The target is a YfbU family protein from Rhizobiaceae, possibly a single domain of it.

Target sequence: MRWMSLSYSERLILANQYAILENLDVGNALLHRSAREIVERGYEYLYDTLNPSVEAEVVPAAIGQEVYDILDMFRAIERSMIDIGRAPSELEANFEGFDPNNARAHFHFCEFVRRSLDYWQDLDKYPDTSHDASSLMRYRAMLLRWKSLGAPSALSEAQIAELAGTANALSGTAHKVHTLVPKTAMRL

Starting minibinder sequence: DDDDDDRRWFRRLRDLARRAVAAASSSGGGNSSDGKQALQKAINILRQYFPSDDVVFVFLAFVLSSDDDDDDEDAALDFLRRLFRRV

Backbone model:
């Protein structure tokens, strides 16, 4: 069980901002006046009513870095497949999105950067949602191998085969890995 | 007891992999060259116990994604036994 707490300086800043909003957003002035009193008086029980759109938990920067690294790896694979004259669809270990049931933060962050910020447009054809509960673990295994190769932006055909081999090894194990993965790493 | 021996073996491999990655993190900080060397050291150690690099990377991903408080050690042992038997 958690509750929101605010430092003295946070309360001061919020009180001033609600005072400004009371004058700028006159149609909601009474709501802003009430919010101001909540933070001025320190009515802690009511703090979670002040901005219901703000998530209580942050997404750690490490998850964001992991999403960026995964997308960078698949971009490198995509471009390298084209450079060696092969269709990226020939690779049976392509990016397929994240499973929102066991990789919720990865899913939402990746969707945001790809669809709202319009990043990685060269990967637009790949979905946002994976229906494979082991997809994140597969990407992590591939990512570790890609990084062991020096994280190359241009991969040889042999290096692409190594990454696909790593992905396929997890696919052959995925039936049983699904039951072995810790609850925090993979949920079903 | 065979299960006790298998648990000690799994714990040794997991601890070995985690120590190698931790040493990489403490020595490298943000330096990609130092991090690459530490990762390669962990891979080289793990190669001694697994039949292919593919399986080493799967095991490493599994171990680094695992919570220390995981109470599913029996399932982890079965996963490891199947990885070993892919020889």
């Amino acid at each position: 069980m958690r509750w929101m707490s605010l430092s003295y300086s946070e309360r001061l800043i919020l009180a001033n901002q609600y005072a400004i909003l009371e004058n700028l957003d006159v149609g909601n002035a009474l709501l802003h006046r009430s919010a101001r009193e909540i933070v001025e008086r320190g009515y802690e029980y009511l703090y979670d009513t002040l901005n219901p759109s703000v998530e209580a938990e942050v997404v750690p920067a490490a998850i964001g870095q992991e999403v960026y690294d995964i997308l960078d790896m698949f971009r490198a694979i995509e471009r390298s497949m084209i450079d060696i004259g092969r269709a990226p669809s020939e690779l049976e270990a392509n990016f397929e999105g994240f499973d929102p049931n066991n990789a919720r933060a990865h899913f939402h962050f990746c969707e945001f950067v790809r669809r709202s910020l319009d990043y990685w447009q060269d990967l637009d054809k790949y979905p946002d949602t994976s229906h494979d509960a082991s997809s994140l673990m597969r990407y992590r295994a591939m990512l570790l191998r890609w990084k062991s190769l020096g994280a190359p932006s241009a991969l040889s055909e042999a290096q692409i085969a190594e990454l696909a081999g790593t992905a396929n090894a997890l696919s052959g194990t995925a039936h049983k890995v699904h039951t072995l993965v810790p609850k925090t790493a993979m949920r079903l | 007891d065979d299960d006790d021996d298998d648990r000690r073996w799994f714990r040794r491999l997991r601890d070995l992999a985690r120590r190698a990655v931790a040493a990489a993190s403490s020595s490298g900080g943000g330096n990609s060259s130092d991090g690459k060397q530490a990762l390669q050291k962990a891979i080289n150690i793990l190669r001694q116990y697994f039949p292919s690099d593919d399986v080493v990377f799967v095991f490493l991903a599994f171990v680094l994604s695992s919570d220390d408080d995981d109470d599913d050690e029996d399932a982890a042992l079965d996963f490891l036994r199947r990885l070993f038997r892919r020889v």

Every structure and every verdict on binding here comes from prediction, and none has been measured.

What does the edit Phe57Ile do? In the starting design, our incumbent, Phe57 sits on the binder's third helix and packs against the target's Leu144, Arg145 and Ser148.

Prediction: It destabilizes the complex, and no reliable pose emerges. Isoleucine is hydrophobic too, but its short, branched side chain probably cannot cover the surface that a flat ring does.

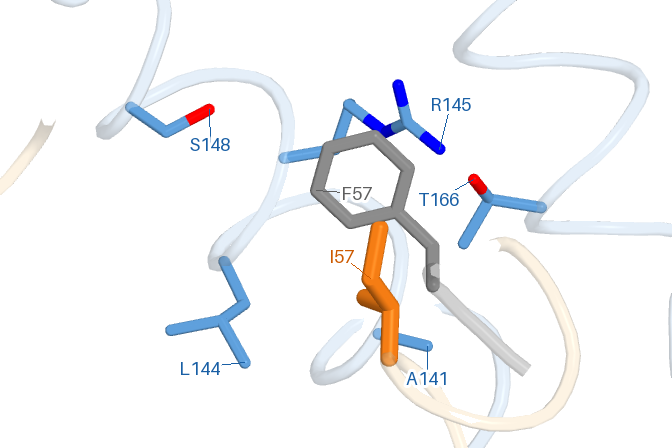
Phe57Ile beside target Leu144, Arg145 and Ser148, with the old side chain gray, the new one orange and target residues blue. Each close-up shows one of several predicted models, with close polar atoms joined by dashes; the description keeps to bonds found in a majority of the models.

Does a hydroxyl matter at binder position 62? The edit is Phe62Tyr, on the third helix, where the phenylalanine only grazes the target's Met137.

Prediction: The edit is neutral. Tyr62 packs against Met137, but the pose shifts and the binder's Leu39 loses contact with the target's Lys147. Gain and loss may cancel.

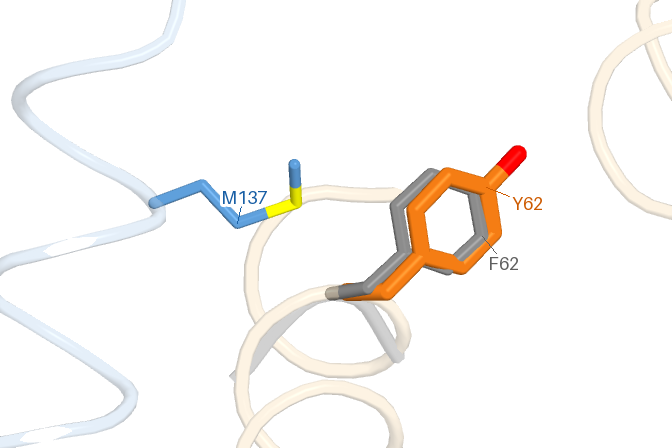
Phe62Tyr near target Met137, with the old binder laid onto the new pose.

How does Leu64Phe fare? Further along the same helix, Leu64 rests against the target's Leu144.

Prediction: Neither design is superior by the score. In a shifted pose, Phe64 lies against the target's Arg140 instead, apparently trading one packing partner for another of similar value.

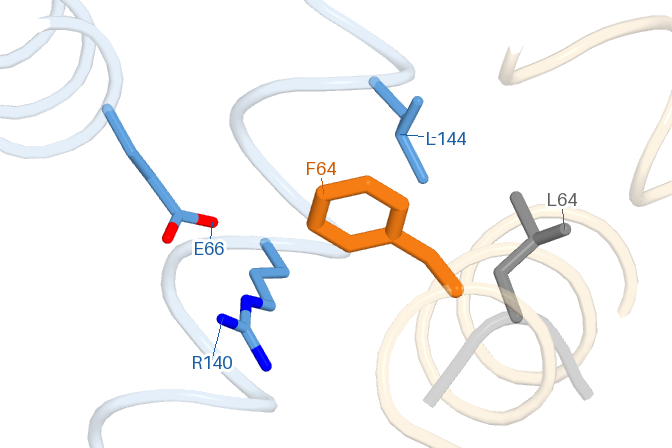
Leu64Phe with target Glu66, Arg140 and Leu144.

What follows from Asp54Gly? Asp54, early in the third helix, forms a salt bridge with the target's Arg145, packs against Gly165 and Thr166, and hydrogen-bonds to both the side chain and backbone of Thr166.

Prediction: The edit is deleterious, leaving the binder's placement uncertain. Glycine has no side chain to supply the charge or accept those hydrogen bonds, and its flexibility may also loosen the helix.

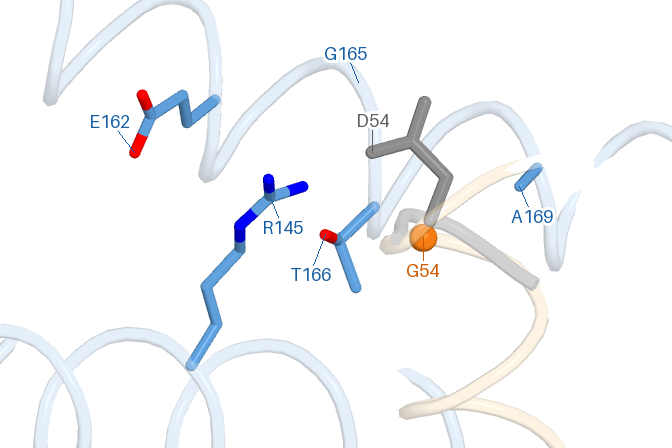
Asp54Gly near target Arg145, Gly165 and Thr166, with the variant laid onto the earlier pose.

What about a small polar residue at position 57? Phe57Ser replaces the ring that lies against the target's Leu144, Arg145 and Ser148.

Prediction: The complex is greatly destabilized, with no dependable pose. Serine offers even less nonpolar surface than isoleucine and fares worse, which suggests that this site needs broad hydrophobic coverage.

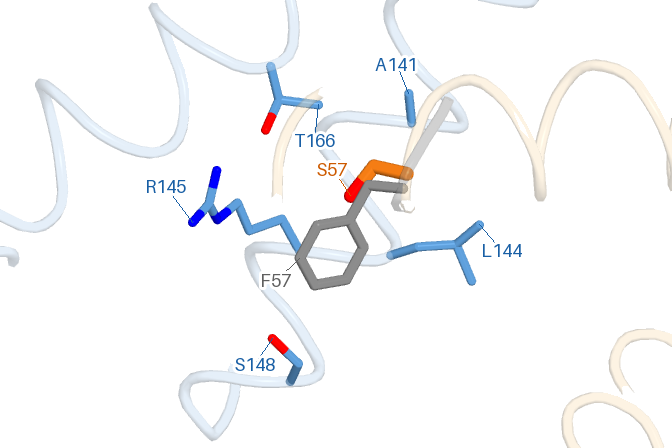
Phe57Ser near target Leu144, Arg145 and Ser148, with the variant laid onto the earlier pose.

What does extra bulk do on the binder's fourth helix? Ala75Ile enlarges a residue that just brushes the target's Thr179.

Prediction: This step is neutral. The pose moves and Ile75 makes no lasting contact with the target, so the added carbons seem to find nothing there to pack against.

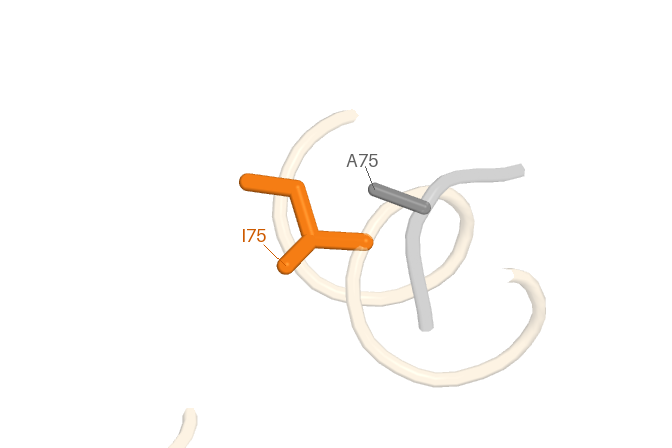
Ala75Ile, with the old binder laid onto the new pose and no target residue close enough to draw.

And Asp70Trp, which swaps a charge for a large ring? Asp70, also on the fourth helix, has no steady partner on the target.

Prediction: Stability is essentially unchanged. Trp70 finds no partner either. As the pose shifts, the binder's Ser65 packs against the target's Arg140 and its Arg86 against Ser171, without evident benefit.

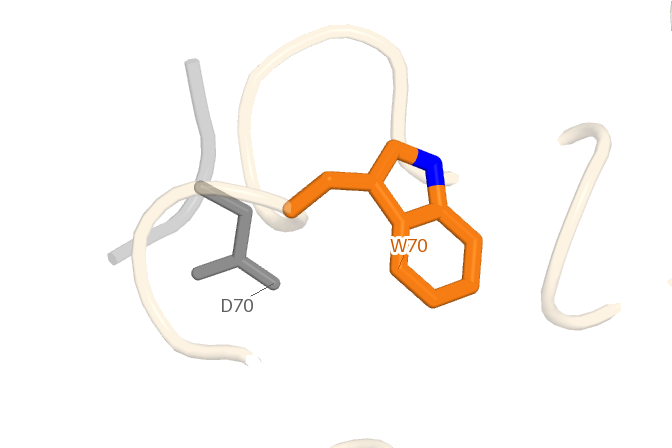
Asp70Trp, with the old binder laid onto the new pose and no target residue within drawing range.

How does position 54 respond to a long nonpolar side chain? Asp54Met replaces the carboxylate that pairs with the target's Arg145 and hydrogen-bonds to Thr166.

Prediction: The edit is strongly deleterious, and no trustworthy pose is found. Like glycine, methionine lacks the carboxylate, the likely shared cause. Its bulk may also crowd this polar site, which would explain the larger penalty.

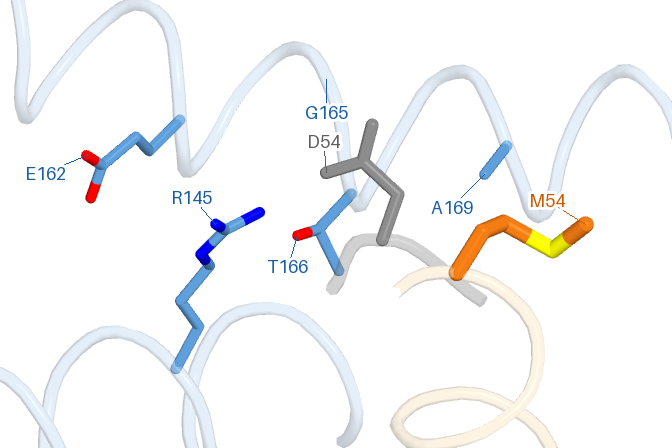
Asp54Met near target Arg145, Gly165 and Thr166, with the variant laid onto the earlier pose.

Does it matter which positive residue occupies position 14? Arg14Lys falls on the binder's first helix, where the arginine makes no consistent target contact.

Prediction: The swap is neutral, although the pose shifts. Lys14 also stays clear of the target, and little change is expected when charge is conserved away from the interface. The starting design remains the incumbent.

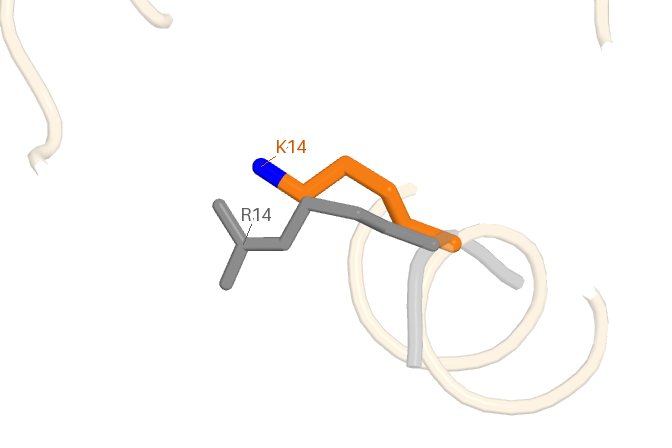
Arg14Lys, with no target residue near enough to draw.

What happens with Phe79Trp? On the fourth helix, Phe79 lightly touches the target's Thr173 and Leu180.

Prediction: The variant is superior by the score and becomes the incumbent. The pose shifts, yet Trp79 has no steady target contact at this stage, so its contacts do not explain the gain. The larger ring might alter the binder's own packing.

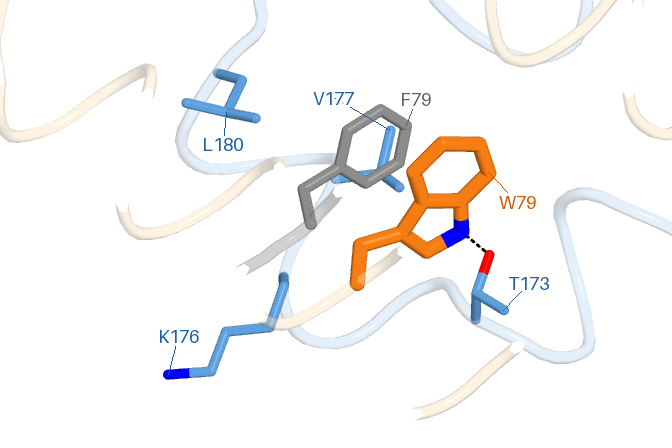
Phe79Trp with target Thr173, Lys176, Val177 and Leu180.

With Trp79 in place, what does Phe57Tyr do? Phe57 still packs against the target's Leu144, Arg145 and Ser148.

Prediction: The edit is neutral and is not kept. Tyr57 preserves that packing and adds a hydrogen bond to Ser148. In the shifted pose, the binder's Trp9 meets the target's Met186, and its Arg85 makes a backbone hydrogen bond to His178. Set beside isoleucine and serine, tyrosine suggests that the ring is what counts. The new hydrogen bond may merely replace one with water.

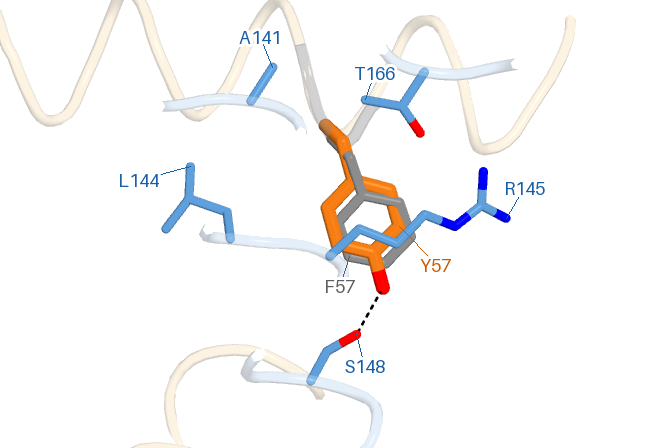
Phe57Tyr near target Leu144, Arg145 and Ser148, with the old binder laid onto the new pose.

How does Phe62Tyr behave in the Trp79 background? Here Phe62 packs against the target's Met137.

Prediction: This time it is deleterious. The pose shifts and Tyr62 only skims Met137. The binder's Ser65 loses Met137, while its Leu64 moves from the target's Leu144 to Arg140. Context seems to decide the result: tyrosine was harmless when Phe62 hardly engaged Met137, but now there is established packing to disturb.

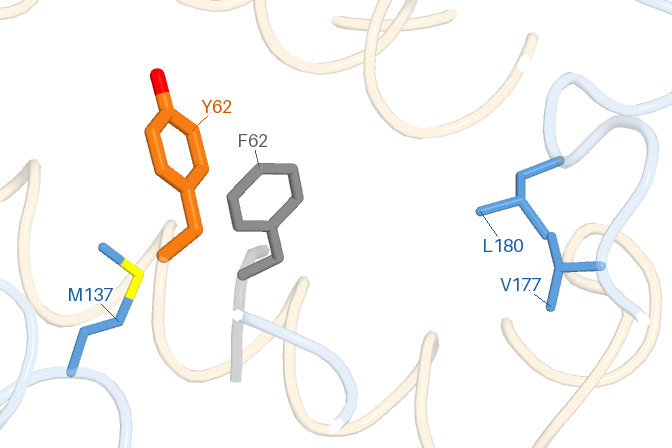
Phe62Tyr with target Met137, Val177 and Leu180.

What comes of placing a charge on the binder's second helix? The edit is Gly35Glu, and Gly35 has no regular contact with the target.

Prediction: It stabilizes the complex, and Glu35 joins Trp79 in the incumbent. The glutamate packs against the target's Lys147 and forms a salt bridge with it. The binder's Gln40 gains a hydrogen bond to the backbone of target Ser148, Lys36 reaches Leu149 and Leu13 reaches Leu188, though Ser65 leaves Met137. Charge pairing probably anchors this helix, and glutamate also favors helical structure more than glycine does.

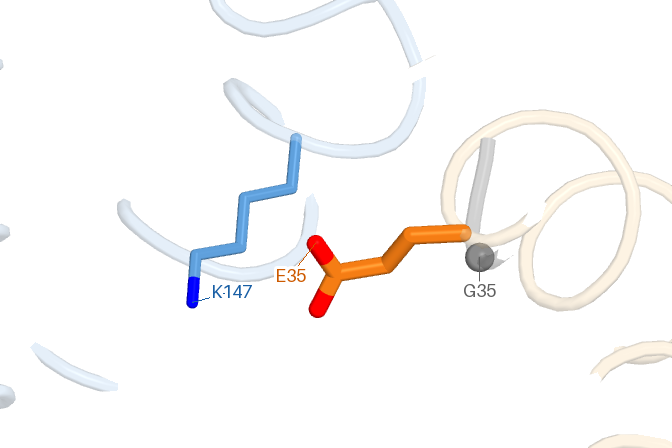
Gly35Glu with target Lys147.

What is the effect of Gln40Ile on that same helix? Gln40 hydrogen-bonds to the backbone of the target's Ser148.

Prediction: The variant is far inferior by the score. Ile40 cannot make that bond and scarcely reaches Ser148. The pose shifts, Glu35 loses both its packing and its salt bridge with Lys147, and Lys36 loses Leu149. The glutamine therefore seems to hold its neighbors in position against the target.

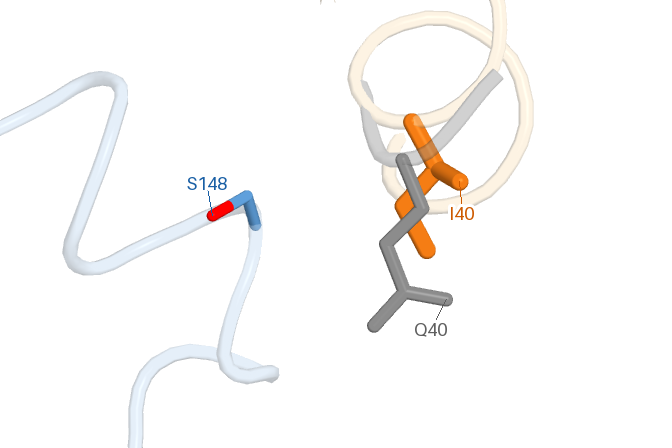
Gln40Ile with target Ser148.

What if a negative charge comes off the fourth helix? Asp72Gln changes a residue with no persistent target contact.

Prediction: The edit is beneficial, and the incumbent now carries Glu35, Gln72 and Trp79. Gln72 makes only glancing contact with the target's Met137, too little to explain the gain. Removing a charge from an acidic stretch of the binder may ease internal repulsion, and glutamine generally suits a helix better than aspartate.

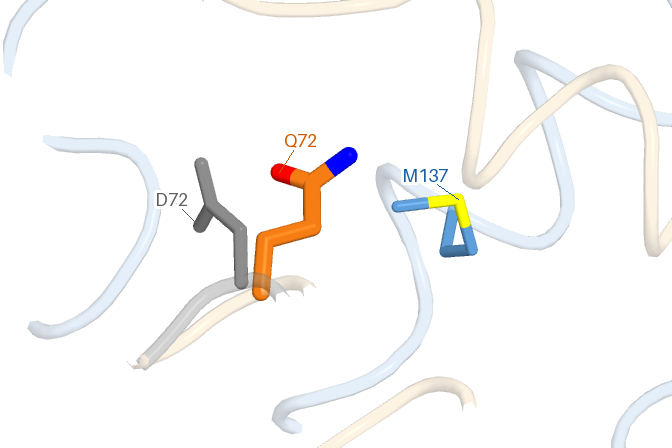
Asp72Gln with target Met137.

Does side-chain branching matter at position 39? Leu39Ile alters a second-helix residue that packs against the target's Leu144, Lys147 and Ser148.

Prediction: The change is neutral, so leucine stays. Ile39 keeps the same partners, suggesting that this patch accepts either shape of a medium-sized hydrophobic side chain.

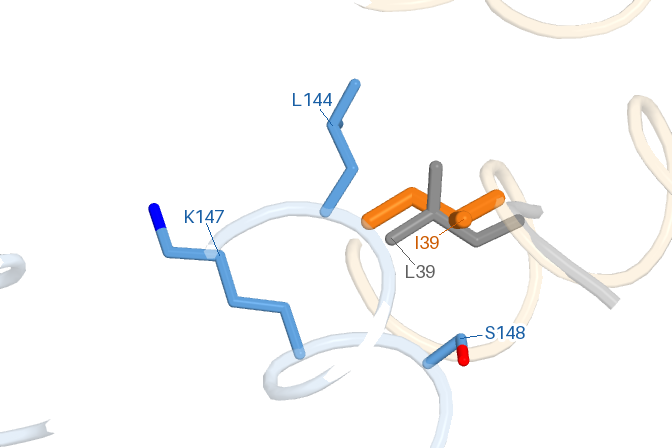
Leu39Ile with target Leu144, Lys147 and Ser148.

What does an added carbon do in Val63Ile? Val63 lies on the third helix and has no steady contact with the target.

Prediction: The edit destabilizes the complex and is dropped. Ile63 does not engage the target either. The binder's Tyr49 gains contact with the target's Met186, and Val58 with Thr166, but Lys36 loses Leu149 and Gly150, and Gln40 loses its bond to the Ser148 backbone. The extra bulk may nudge the second helix from within the binder.

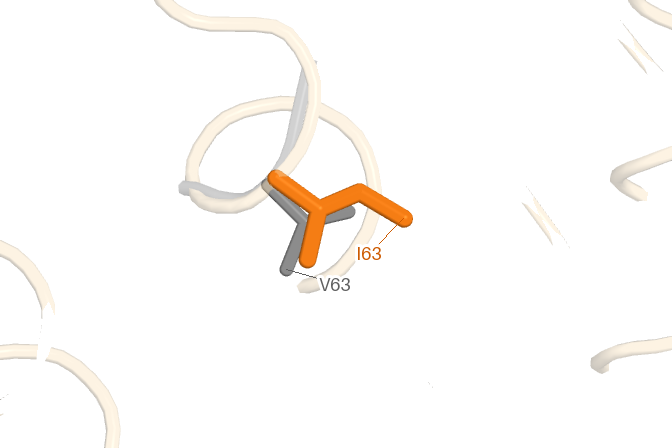
Val63Ile, with no target residue close enough to draw.

The best design overall thus combines Gly35Glu, Asp72Gln and Phe79Trp. It is far superior to the start by the score, and its interface is predicted with confidence.

Final sequence: DDDDDDRRWFRRLRDLARRAVAAASSSGGGNSSDEKQALQKAINILRQYFPSDDVVFVFLAFVLSSDDDDDQEDAALDWLRRLFRRV

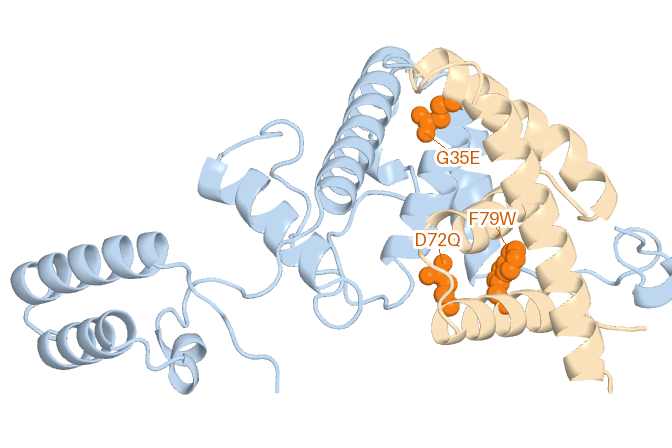
The whole final complex, with the target pale blue, the binder pale orange and side chains that differ from the start as orange spheres.

So what does this target want from a binder? On the third helix, the predictions favor an aromatic ring at position 57, against the target's Leu144, Arg145 and Ser148, and aspartate at 54, paired with Arg145 and Thr166. Phenylalanine is preferred at 62, against Met137 and Leu170, while nearby Val58, Ala61 and Leu64 extend the nonpolar face.

On the second helix, they favor glutamate at 35 for the target's Lys147, leucine or isoleucine at 39, and glutamine at 40 for the Ser148 backbone. On the fourth, they favor glutamine at 72 and tryptophan at 79, which in the final model packs against Leu170 and hydrogen-bonds to the backbone of Ala169 and Leu170. The binder's Trp9, Arg12, Leu13, Pro51 and residues near its C-terminus also meet the target's tail, though no step tests them.

The predictions argue against losing the ring at 57, removing the polar groups at 54 or 40, adding a hydroxyl at 62 once it is packed, and enlarging Val63, even though that residue has no steady hold on the target.